# Editing a helical minibinder against a TlpA family reductase

## The starting complex

The starting design was an 84-residue helical minibinder, modelled against a TlpA family protein disulfide reductase from Bacteroidota, whose sequence here may represent a single domain.

Target sequence: MAYLFQAEDKFGNNFNLERFIGKVVFFDTWATWCGPCINHRPKVLKFAEKYRNNDEVEILLISVDSSKDKWLSFLDKENQEFGKNLFIENGMRTEFGDNYNIKSIPRYILIGKDGKIINSNINEPSLAVENEIENALREK

Starting binder: MSYTKEEIIEKIREIYLEYEKELSEEIIESYIESLKFPDLFDLEMFIDTLKVRMEETLSGEVLEEIMKRLEEIKKIARELIENQ

Folding the sequences together gives this model.
């Protein structure tokens, strides 16, 4: 069973990963200070757009920045709505980072419908990753 | 004499230019630009993540040299945080 972390959305609502049990979850761990994360972000957002109308898939975009204001400012400049943008303050130095063993970012993780980790270090979005999501969707 | 955030970022640029020879200068500058936005806590975290990546890609005396430089930069960042 994957660690059931809590995170905050840009409106201040709290989310727990538990609410997404029953869905295939792909999450991107990133930060505004992470150049490679930002360079990958257009591809990640296009990936989230592809799944935007699929109720069985959640694409979570988890910032681990130290400042909520800097994260929000970045999102305002980006001005797009695909995926679920979440925030865990200093997330790499919390139970979230410890339980997923996140020592560097970007970090992509795939979780199955049963809440178990399918791949704790999956590649950035690609056709191969799409195939892994489709395979996970077929498994009950 | 105290260091500034900008001086720490410049030290990181030097490391990229010296050790990441397959990256274009344009890509390196985009990575450096990302470091100007976050605060000192984020910068210290960045240094830790860079150490992890260097351990994954380098070995031997080159790795030992870069780890020493990154640790020195991290100590400078910690000092700035403690003086804030």
């Amino acid at each position: 069973m994957a660690y059931l972390f809590q995170a905050e959305d840009k409106f201040g609502n709290n989310f727990n990963l538990e609410r997404f049990i029953g869905k295939v979850v792909f999450f991107d761990t990133w930060a505004t200070w992470c150049g490679p994360c930002i360079n990958h972000r257009p591809k990640v957002l296009k990936f989230a757009e592809k799944y935007r109308n699929n109720d069985e898939v959640e694409i979570l975009l988890i910032s681990v920045d130290s400042s909520k204001d800097k994260w929000l400012s970045f999102l305002d400049k980006e001005n797009q709505e695909f995926g679920k943008n979440l925030f865990i303050e200093n997330g790499m130095r919390t139970e979230f980072g410890d339980n997923y063993n996140i020592k560097s970012i970007p970090r992509y993780i795939l979780i199955g419908k049963d809440g178990k980790i399918i791949n704790s270090n999956i590649n950035e979005p690609s056709l191969a990753v799409e195939n892994e999501i489709e395979n996970a969707l077929r498994e009950k | 004499m105290s260091y500034t955030k900008e001086e720490i970022i410049e030290k990181i640029r030097e490391i990229y230019l010296e050790y990441e020879k397959e990256l274009s200068e344009e890509i390196i500058e985009s990575y450096i630009e990302s470091l100007k936005f976050p605060d000192l806590f984020d910068l210290e975290m960045f240094i830790d993540t860079l150490k992890v990546r260097m351990e994954e890609t380098l070995s031997g005396e080159v790795l030992e040299e870069i780890m020493k430089r990154l640790e020195e930069i991290k100590k400078i960042a910690r000092e700035l945080i403690e003086n804030q």

All structures and binding outcomes below were computed, and none was measured by experiment.

The binder lay against a largely loop-built surface of the target, with its third helix supplying most of the contacts. Binder residues Ser34, Pro38, Asp42, Met45, Phe46 and Thr49 surrounded the target's Trp33. Binder Glu44 and Asp48 formed salt bridges with target Arg93, while Val52 and Arg53 met the target loop running from Lys103 to Ile105. From helix 2, binder Tyr31 rested on the target's Gly35 and Pro36.

In each round a script edited the best design so far, called the parent, and the variant was compared with it. All edits are to the binder.

## Helix 3 against the target's loops

In round 1, Thr49Asn/Arg53Lys appeared to boost predicted binding. Thr49 had packed against target Trp33, Met92 and Ser104, while Arg53 had hydrogen-bonded to Ser104 and the Ile105 backbone. Asn49 gave up Met92 but took over the bond to Ile105, leaving Lys53 simply resting on Ser104. Binder Ser30 also reached target Pro36, as Tyr31 left Gly35 and Ser34 left Trp33. An amide is well suited to pairing with exposed loop backbone, although the effects of these edits could not be separated. Both were carried forward.

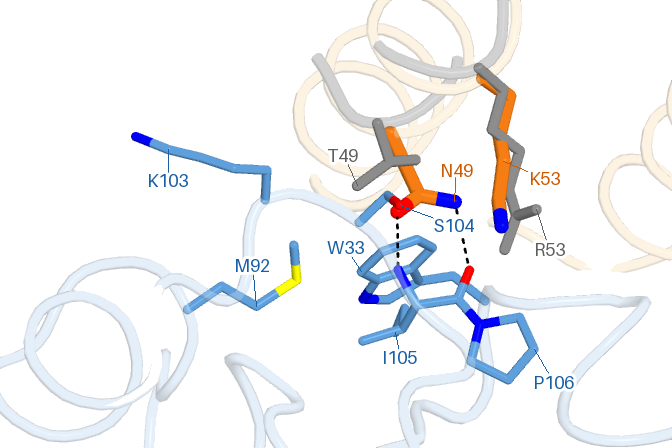
Thr49Asn/Arg53Lys near target Trp33, Met92 and Lys103 to Pro106, with old side chains in gray, new ones in orange and target residues in blue. The close-ups each come from a single predicted structure, whose polar contacts are dashed; the text follows the consensus of the predictions, so the two can differ.

Introducing Asn49Ile in round 2 lowered the predicted affinity. Isoleucine packed more widely, touching target Trp33, Met92, Ser104 and Ile105, but its side chain could not hydrogen-bond to the Ile105 backbone. Binder Asp39 and Asp42 gained hydrogen bonds elsewhere, while Asp42 lost a salt bridge to target Lys70, and Val52 and Lys53 came away from target Ser104. Extra nonpolar contact seemed a poor exchange for the polar anchor, and the parent was retained.

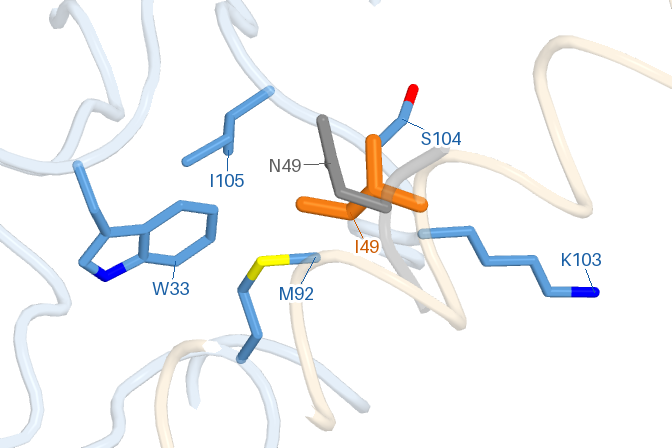
Asn49Ile beside target Trp33, Met92, Ser104 and Ile105.

Applied to the same parent in round 3, Asn49Ile/Val52Asn severely impaired modelled binding. The variant could not be placed reliably on the target, so its contacts were unknown. Val52 had lain against target Lys103 and Ser104, and since Asn49Ile alone had been less damaging, a polar amide at position 52 probably added to the loss. The pair was discarded.

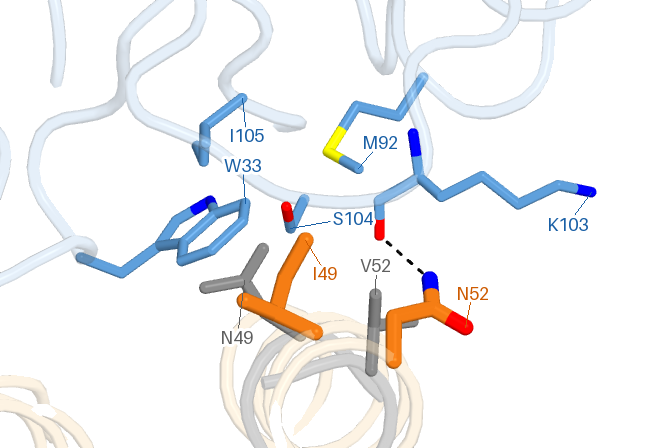
Asn49Ile/Val52Asn with target Trp33, Met92 and Lys103 to Ile105.

According to the calculations, Met45Glu in round 4 compromised binding. Met45 had packed between target Trp33 and Arg93, and no dependable pose emerged for its replacement. Glutamate might in principle pair with the arginine, but it would also put a charge against the indole ring, beside the already acidic binder residues Glu44 and Asp48. Methionine was kept.

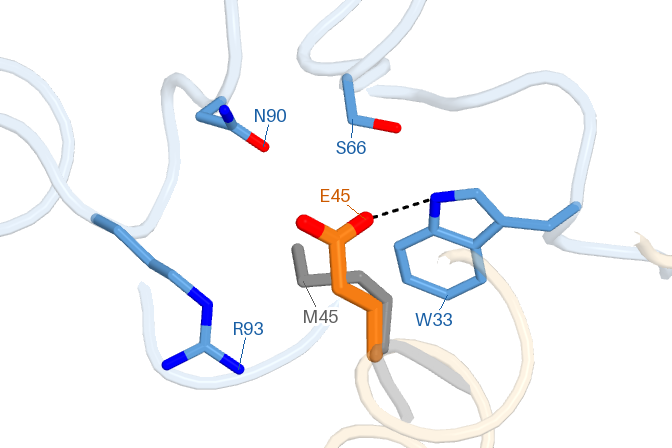
Met45Glu among target Trp33, Ser66, Asn90 and Arg93.

## Helix 2 and outlying positions

In round 5, introducing Ser2Ile/Ser34Leu/Val62Ile raised the predicted affinity. Binder positions 2 and 62 made no persistent target contact before or after. Ser34 had hydrogen-bonded to the backbone of target Gly35, whereas Leu34 found no steady partner. Nearby, binder Glu26 came to rest on target Pro36, and binder Glu33 on target Trp33. Leucine favors helices more than serine does and may have steadied helix 2, but the contacts did not clearly explain the gain or assign it to any one edit. All three entered the parent.

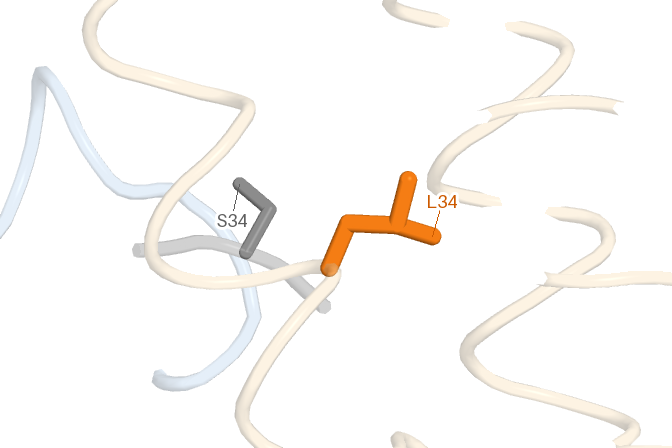
Ser34Leu, with the old binder laid onto the new pose and no target residue near enough to be drawn.

## The contact face of helix 3

Swapped into the parent in round 6, Asp42Glu/Asn49Ser sharply impaired predicted binding. Asp42 had packed on target Trp33, hydrogen-bonded to Ser66 and formed a salt bridge with Lys70, despite lying near the like-charged Asp65. The variant gave no trustworthy pose. Both edits preserved polarity but altered reach: glutamate may have overshot its partners, and serine may have fallen short of the target's Ile105 backbone. Either could have been responsible, and neither was kept.

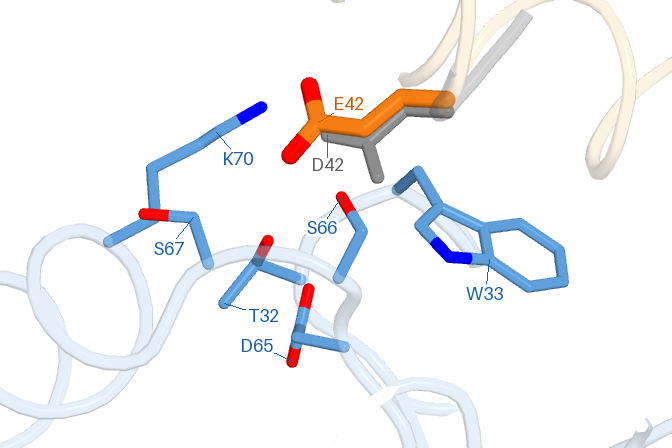
Asp42Glu, laid onto the earlier design's pose, near target Trp33, Asp65, Ser66 and Lys70.

By the computation, Val52Lys in round 7 appeared to compromise binding heavily. Valine had offered a compact nonpolar surface to target Lys103 and Ser104, and the lysine variant could not be docked with confidence. A long, positive side chain beside Lys103 was plausibly repelled. Together with round 3, this suggested that the position preferred a small hydrophobic residue, and Val52 stayed.

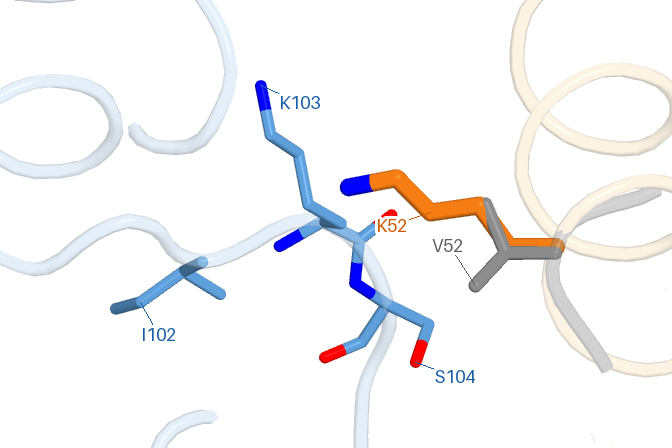
Val52Lys, laid onto the earlier design's pose, beside target Ile102, Lys103 and Ser104.

Introducing Asn49Tyr in round 8 greatly lowered the expected affinity, and no reliable pose was found. Asparagine had fitted between target Trp33 and Ser104 while bonding to the Ile105 backbone. Tyrosine can also donate a hydrogen bond, but from the far end of a ring that was probably too large for this space. The edit was dropped.

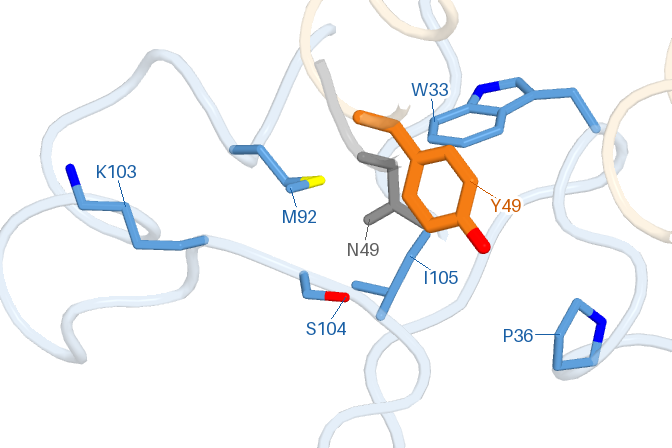
Asn49Tyr amid target Trp33, Pro36, Met92 and Lys103 to Ile105.

Placed in the parent in round 9, Asn49Met strongly impaired modelled binding and likewise left the pose uncertain. Methionine is flexible, but cannot reproduce the amide's bond to target Ile105. Taken together, the substitutions at position 49 suggested a need for both modest size and a correctly placed polar group. Asn49 remained.

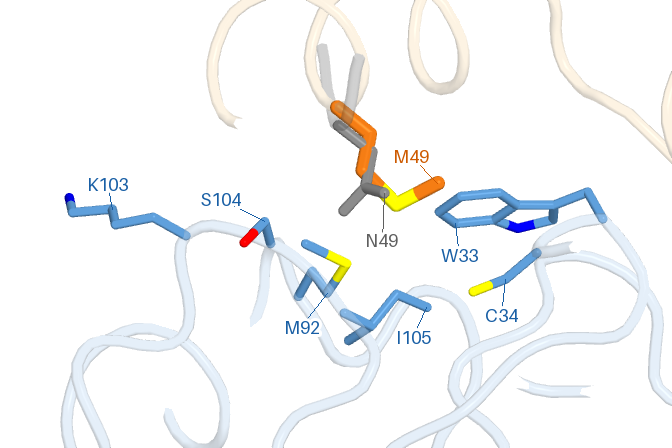
Asn49Met, laid onto the earlier design's pose, near target Trp33, Cys34, Met92 and Lys103 to Ile105.

## Helix 4 and the turn between helices 2 and 3

In round 10, Lys74His appeared to boost predicted binding substantially. Lys74, on helix 4, had made no lasting target contact, and histidine only grazed target Arg93. Binder Asp42 meanwhile gained packing on target Lys70 and lost its hydrogen bond to Ser66. Replacing a positive charge near Arg93 with a mostly neutral ring may have eased repulsion, though such small contact changes did not account for the size of the gain. The variant became the parent.

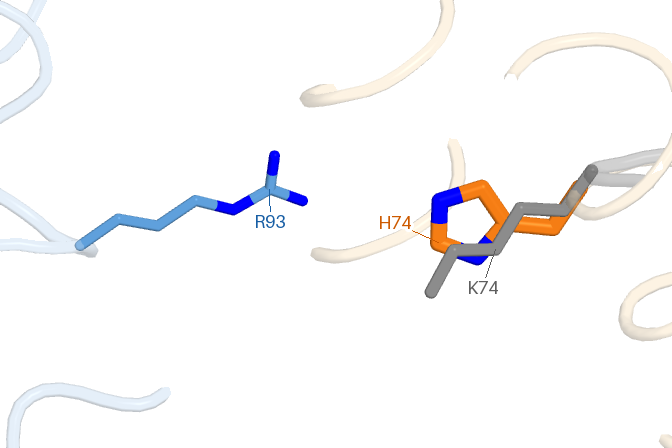
Lys74His beside target Arg93.

Introducing Pro38Ala in round 11 raised the computed affinity. In the parent, this loop proline had no steady target contact, and alanine merely brushed target Trp33 and Lys70. The pose shifted, however. Binder Tyr31 settled on target Gly35 and Pro36 and hydrogen-bonded to Asn39, while binder Glu26 and Ser30 left Pro36, and Glu33 left Trp33. Releasing proline's constraint on the backbone may have let helix 2 reseat. The edit was carried forward.

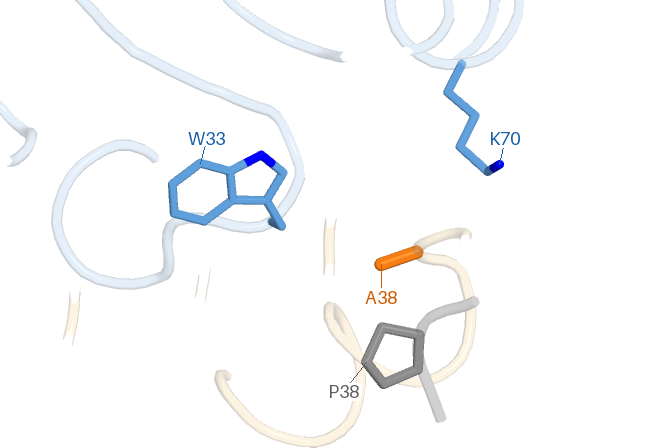
Pro38Ala near target Trp33 and Lys70.

Swapped into this new parent in round 12, Asp39Ile severely impaired predicted binding. Binder Asp39 had hydrogen-bonded to target Ser66, and the variant yielded no credible pose. Isoleucine could not supply that bond, and its branched, nonpolar side chain probably suited neither the loop nor the polar surface opposite. It was not retained.

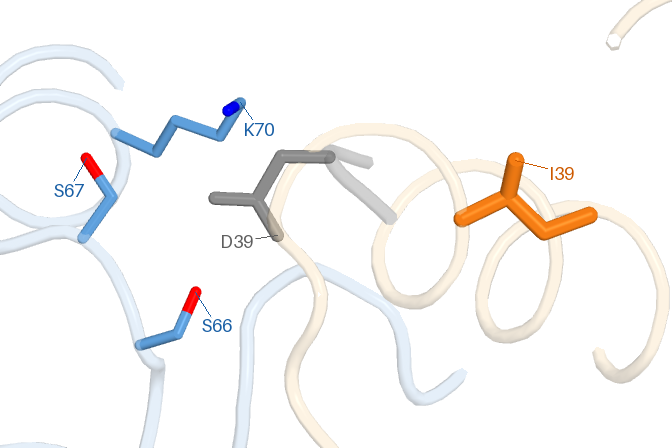
Asp39Ile, laid onto the earlier design's pose, facing target Ser66, Ser67 and Lys70.

In the calculations for round 13, Phe37Trp appeared to be neutral for binding. Phe37 had made only glancing contact with target Lys70, and Trp37 hydrogen-bonded to that residue through its own backbone. Because such a bond does not need an indole, the larger ring seemingly added little. The parent kept phenylalanine.

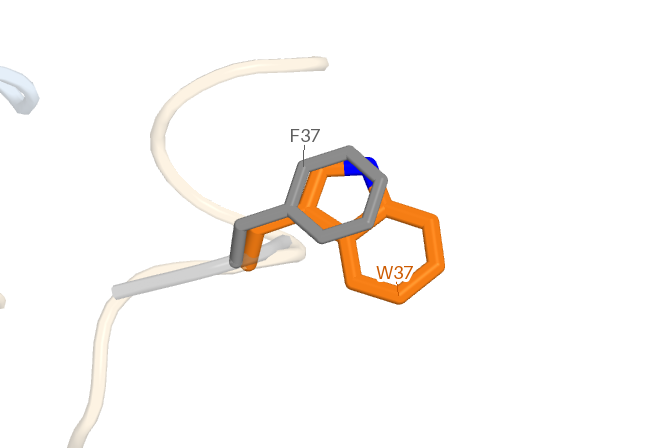
Phe37Trp, with no target residue close enough to be drawn.

Introducing Asp39Glu in round 14 lowered the predicted affinity. The longer side chain packed against target Lys70 in place of the hydrogen bond to Ser66, and binder Leu34 lost the packing it had by then acquired on target Trp33. Since the charge was unchanged, aspartate's short reach to Ser66 was probably what mattered, an interpretation that also fitted the isoleucine variant. Asp39 was kept.

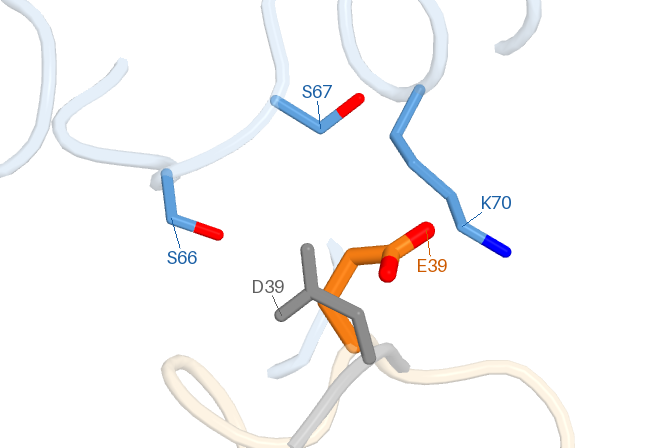
Asp39Glu with target Ser66, Ser67 and Lys70.

## Helices 2 and 3 around the target's tryptophan

Applied to the parent in round 15, Tyr31Leu/Asp39Glu/Val52Ser greatly impaired modelled binding, and no pose could be trusted. Leucine lacked the ring and hydroxyl with which Tyr31 had engaged target Gly35, Pro36 and Asn39. Serine offered less nonpolar surface to target Lys103 and Ser104. Asp39Glu alone had cost less, so the other edits probably contributed, in unknown shares. The set was discarded.

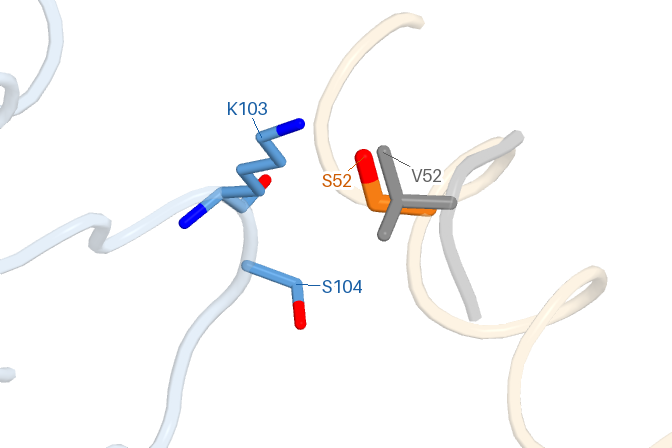
Val52Ser, laid onto the earlier design's pose, beside target Lys103 and Ser104.

In round 16, Leu35Trp/Phe41Thr/Met45Val appeared to compromise predicted binding markedly. Leu35 had lightly touched target Trp33, whereas tryptophan held no steady contact. Thr41 packed on target Ser66, which Phe41 had only skimmed, and Val45 kept methionine's partners, Trp33, Met92 and Arg93. The wider change lay along helix 2. Binder Tyr31 lost its hold on target Gly35, Pro36 and Asn39, while binder Glu26, Glu29 and Phe37 picked up Pro36, Asn39 and Trp33, respectively. This rearrangement may have caused the loss, but no single edit could be blamed, and the parent stood.

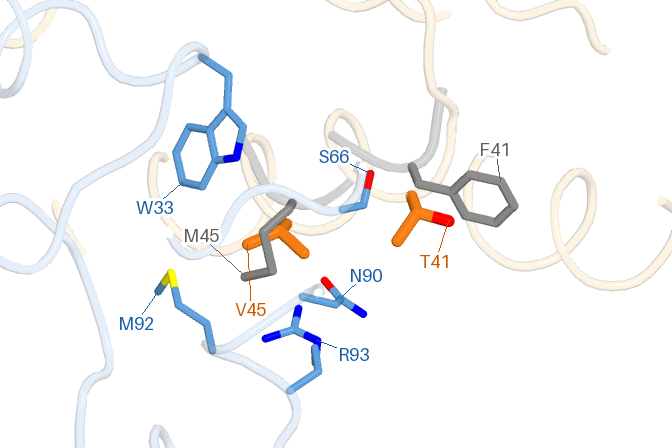
Phe41Thr and Met45Val near target Trp33, Ser66, Asn90, Met92 and Arg93.

Introducing Leu34Phe in round 17 lowered the expected affinity. Leucine had packed on target Trp33, while phenylalanine lay against Gly35 and Ile38 instead. The ring was perhaps too bulky to stay beside the tryptophan, and its new contacts seemingly did not compensate. Leucine was retained.

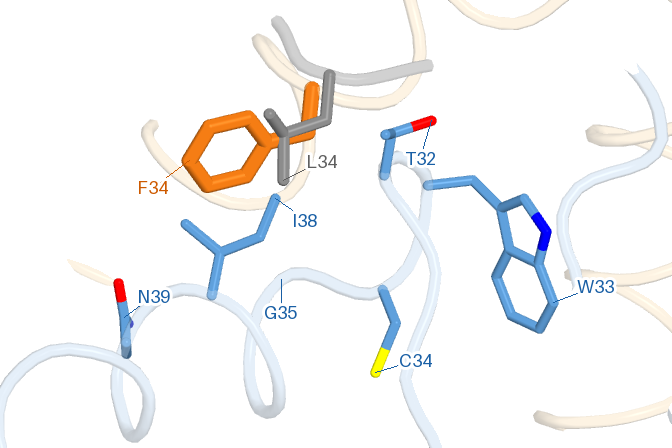
Leu34Phe near target Trp33, Gly35, Ile38 and Asn39.

## The resulting interface

The best design was the parent established in round 11, which carried Ser2Ile/Ser34Leu/Pro38Ala/Thr49Asn/Arg53Lys/Val62Ile/Lys74His. It was predicted to bind far better than the starting design, and its interface was modelled with confidence.

Final binder: MIYTKEEIIEKIREIYLEYEKELSEEIIESYIELLKFADLFDLEMFIDNLKVKMEETLSGEILEEIMKRLEEIHKIARELIENQ

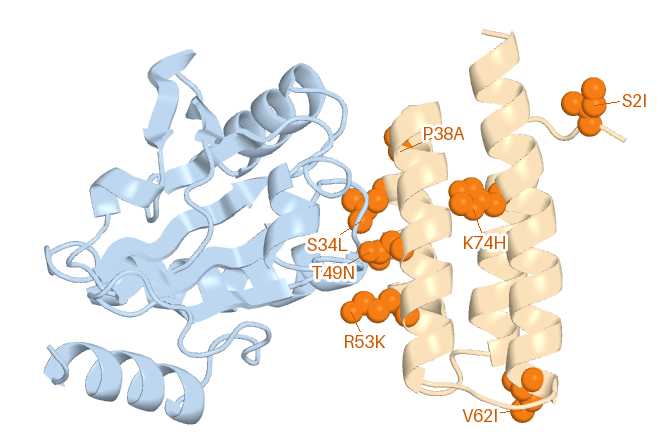
The whole final complex, with the target in pale blue, the binder in pale orange and side chains that differ from the start as orange spheres.

The predictions favored a binder that enclosed the target's Trp33 with nonpolar side chains, here Leu34, Met45 and Phe46, and bordered them with short polar ones. Binder position 49 was best served by asparagine, bonded to the target's Ile105 backbone. Aspartates at binder positions 39 and 42 engaged target Ser66, with the clearer evidence for side-chain length at 39. At one edge, compact Val52 lay on target Lys103 and Ser104, with Lys53 alongside; at the other, Tyr31 covered target Gly35 and Pro36 and bonded to Asn39. Binder Glu44 and Asp48 paired with target Arg93, though neither was tested by an edit. At the margins, histidine was preferred to lysine at binder position 74, and alanine to proline at 38.

The same predictions argued against large or purely hydrophobic replacements for Asn49, a negative charge at 45, polar or positive residues at 52, a longer or nonpolar residue at 39, and phenylalanine at 34. On this surface, they generally favored well-placed hydrogen bonds and closely fitted side chains over added bulk.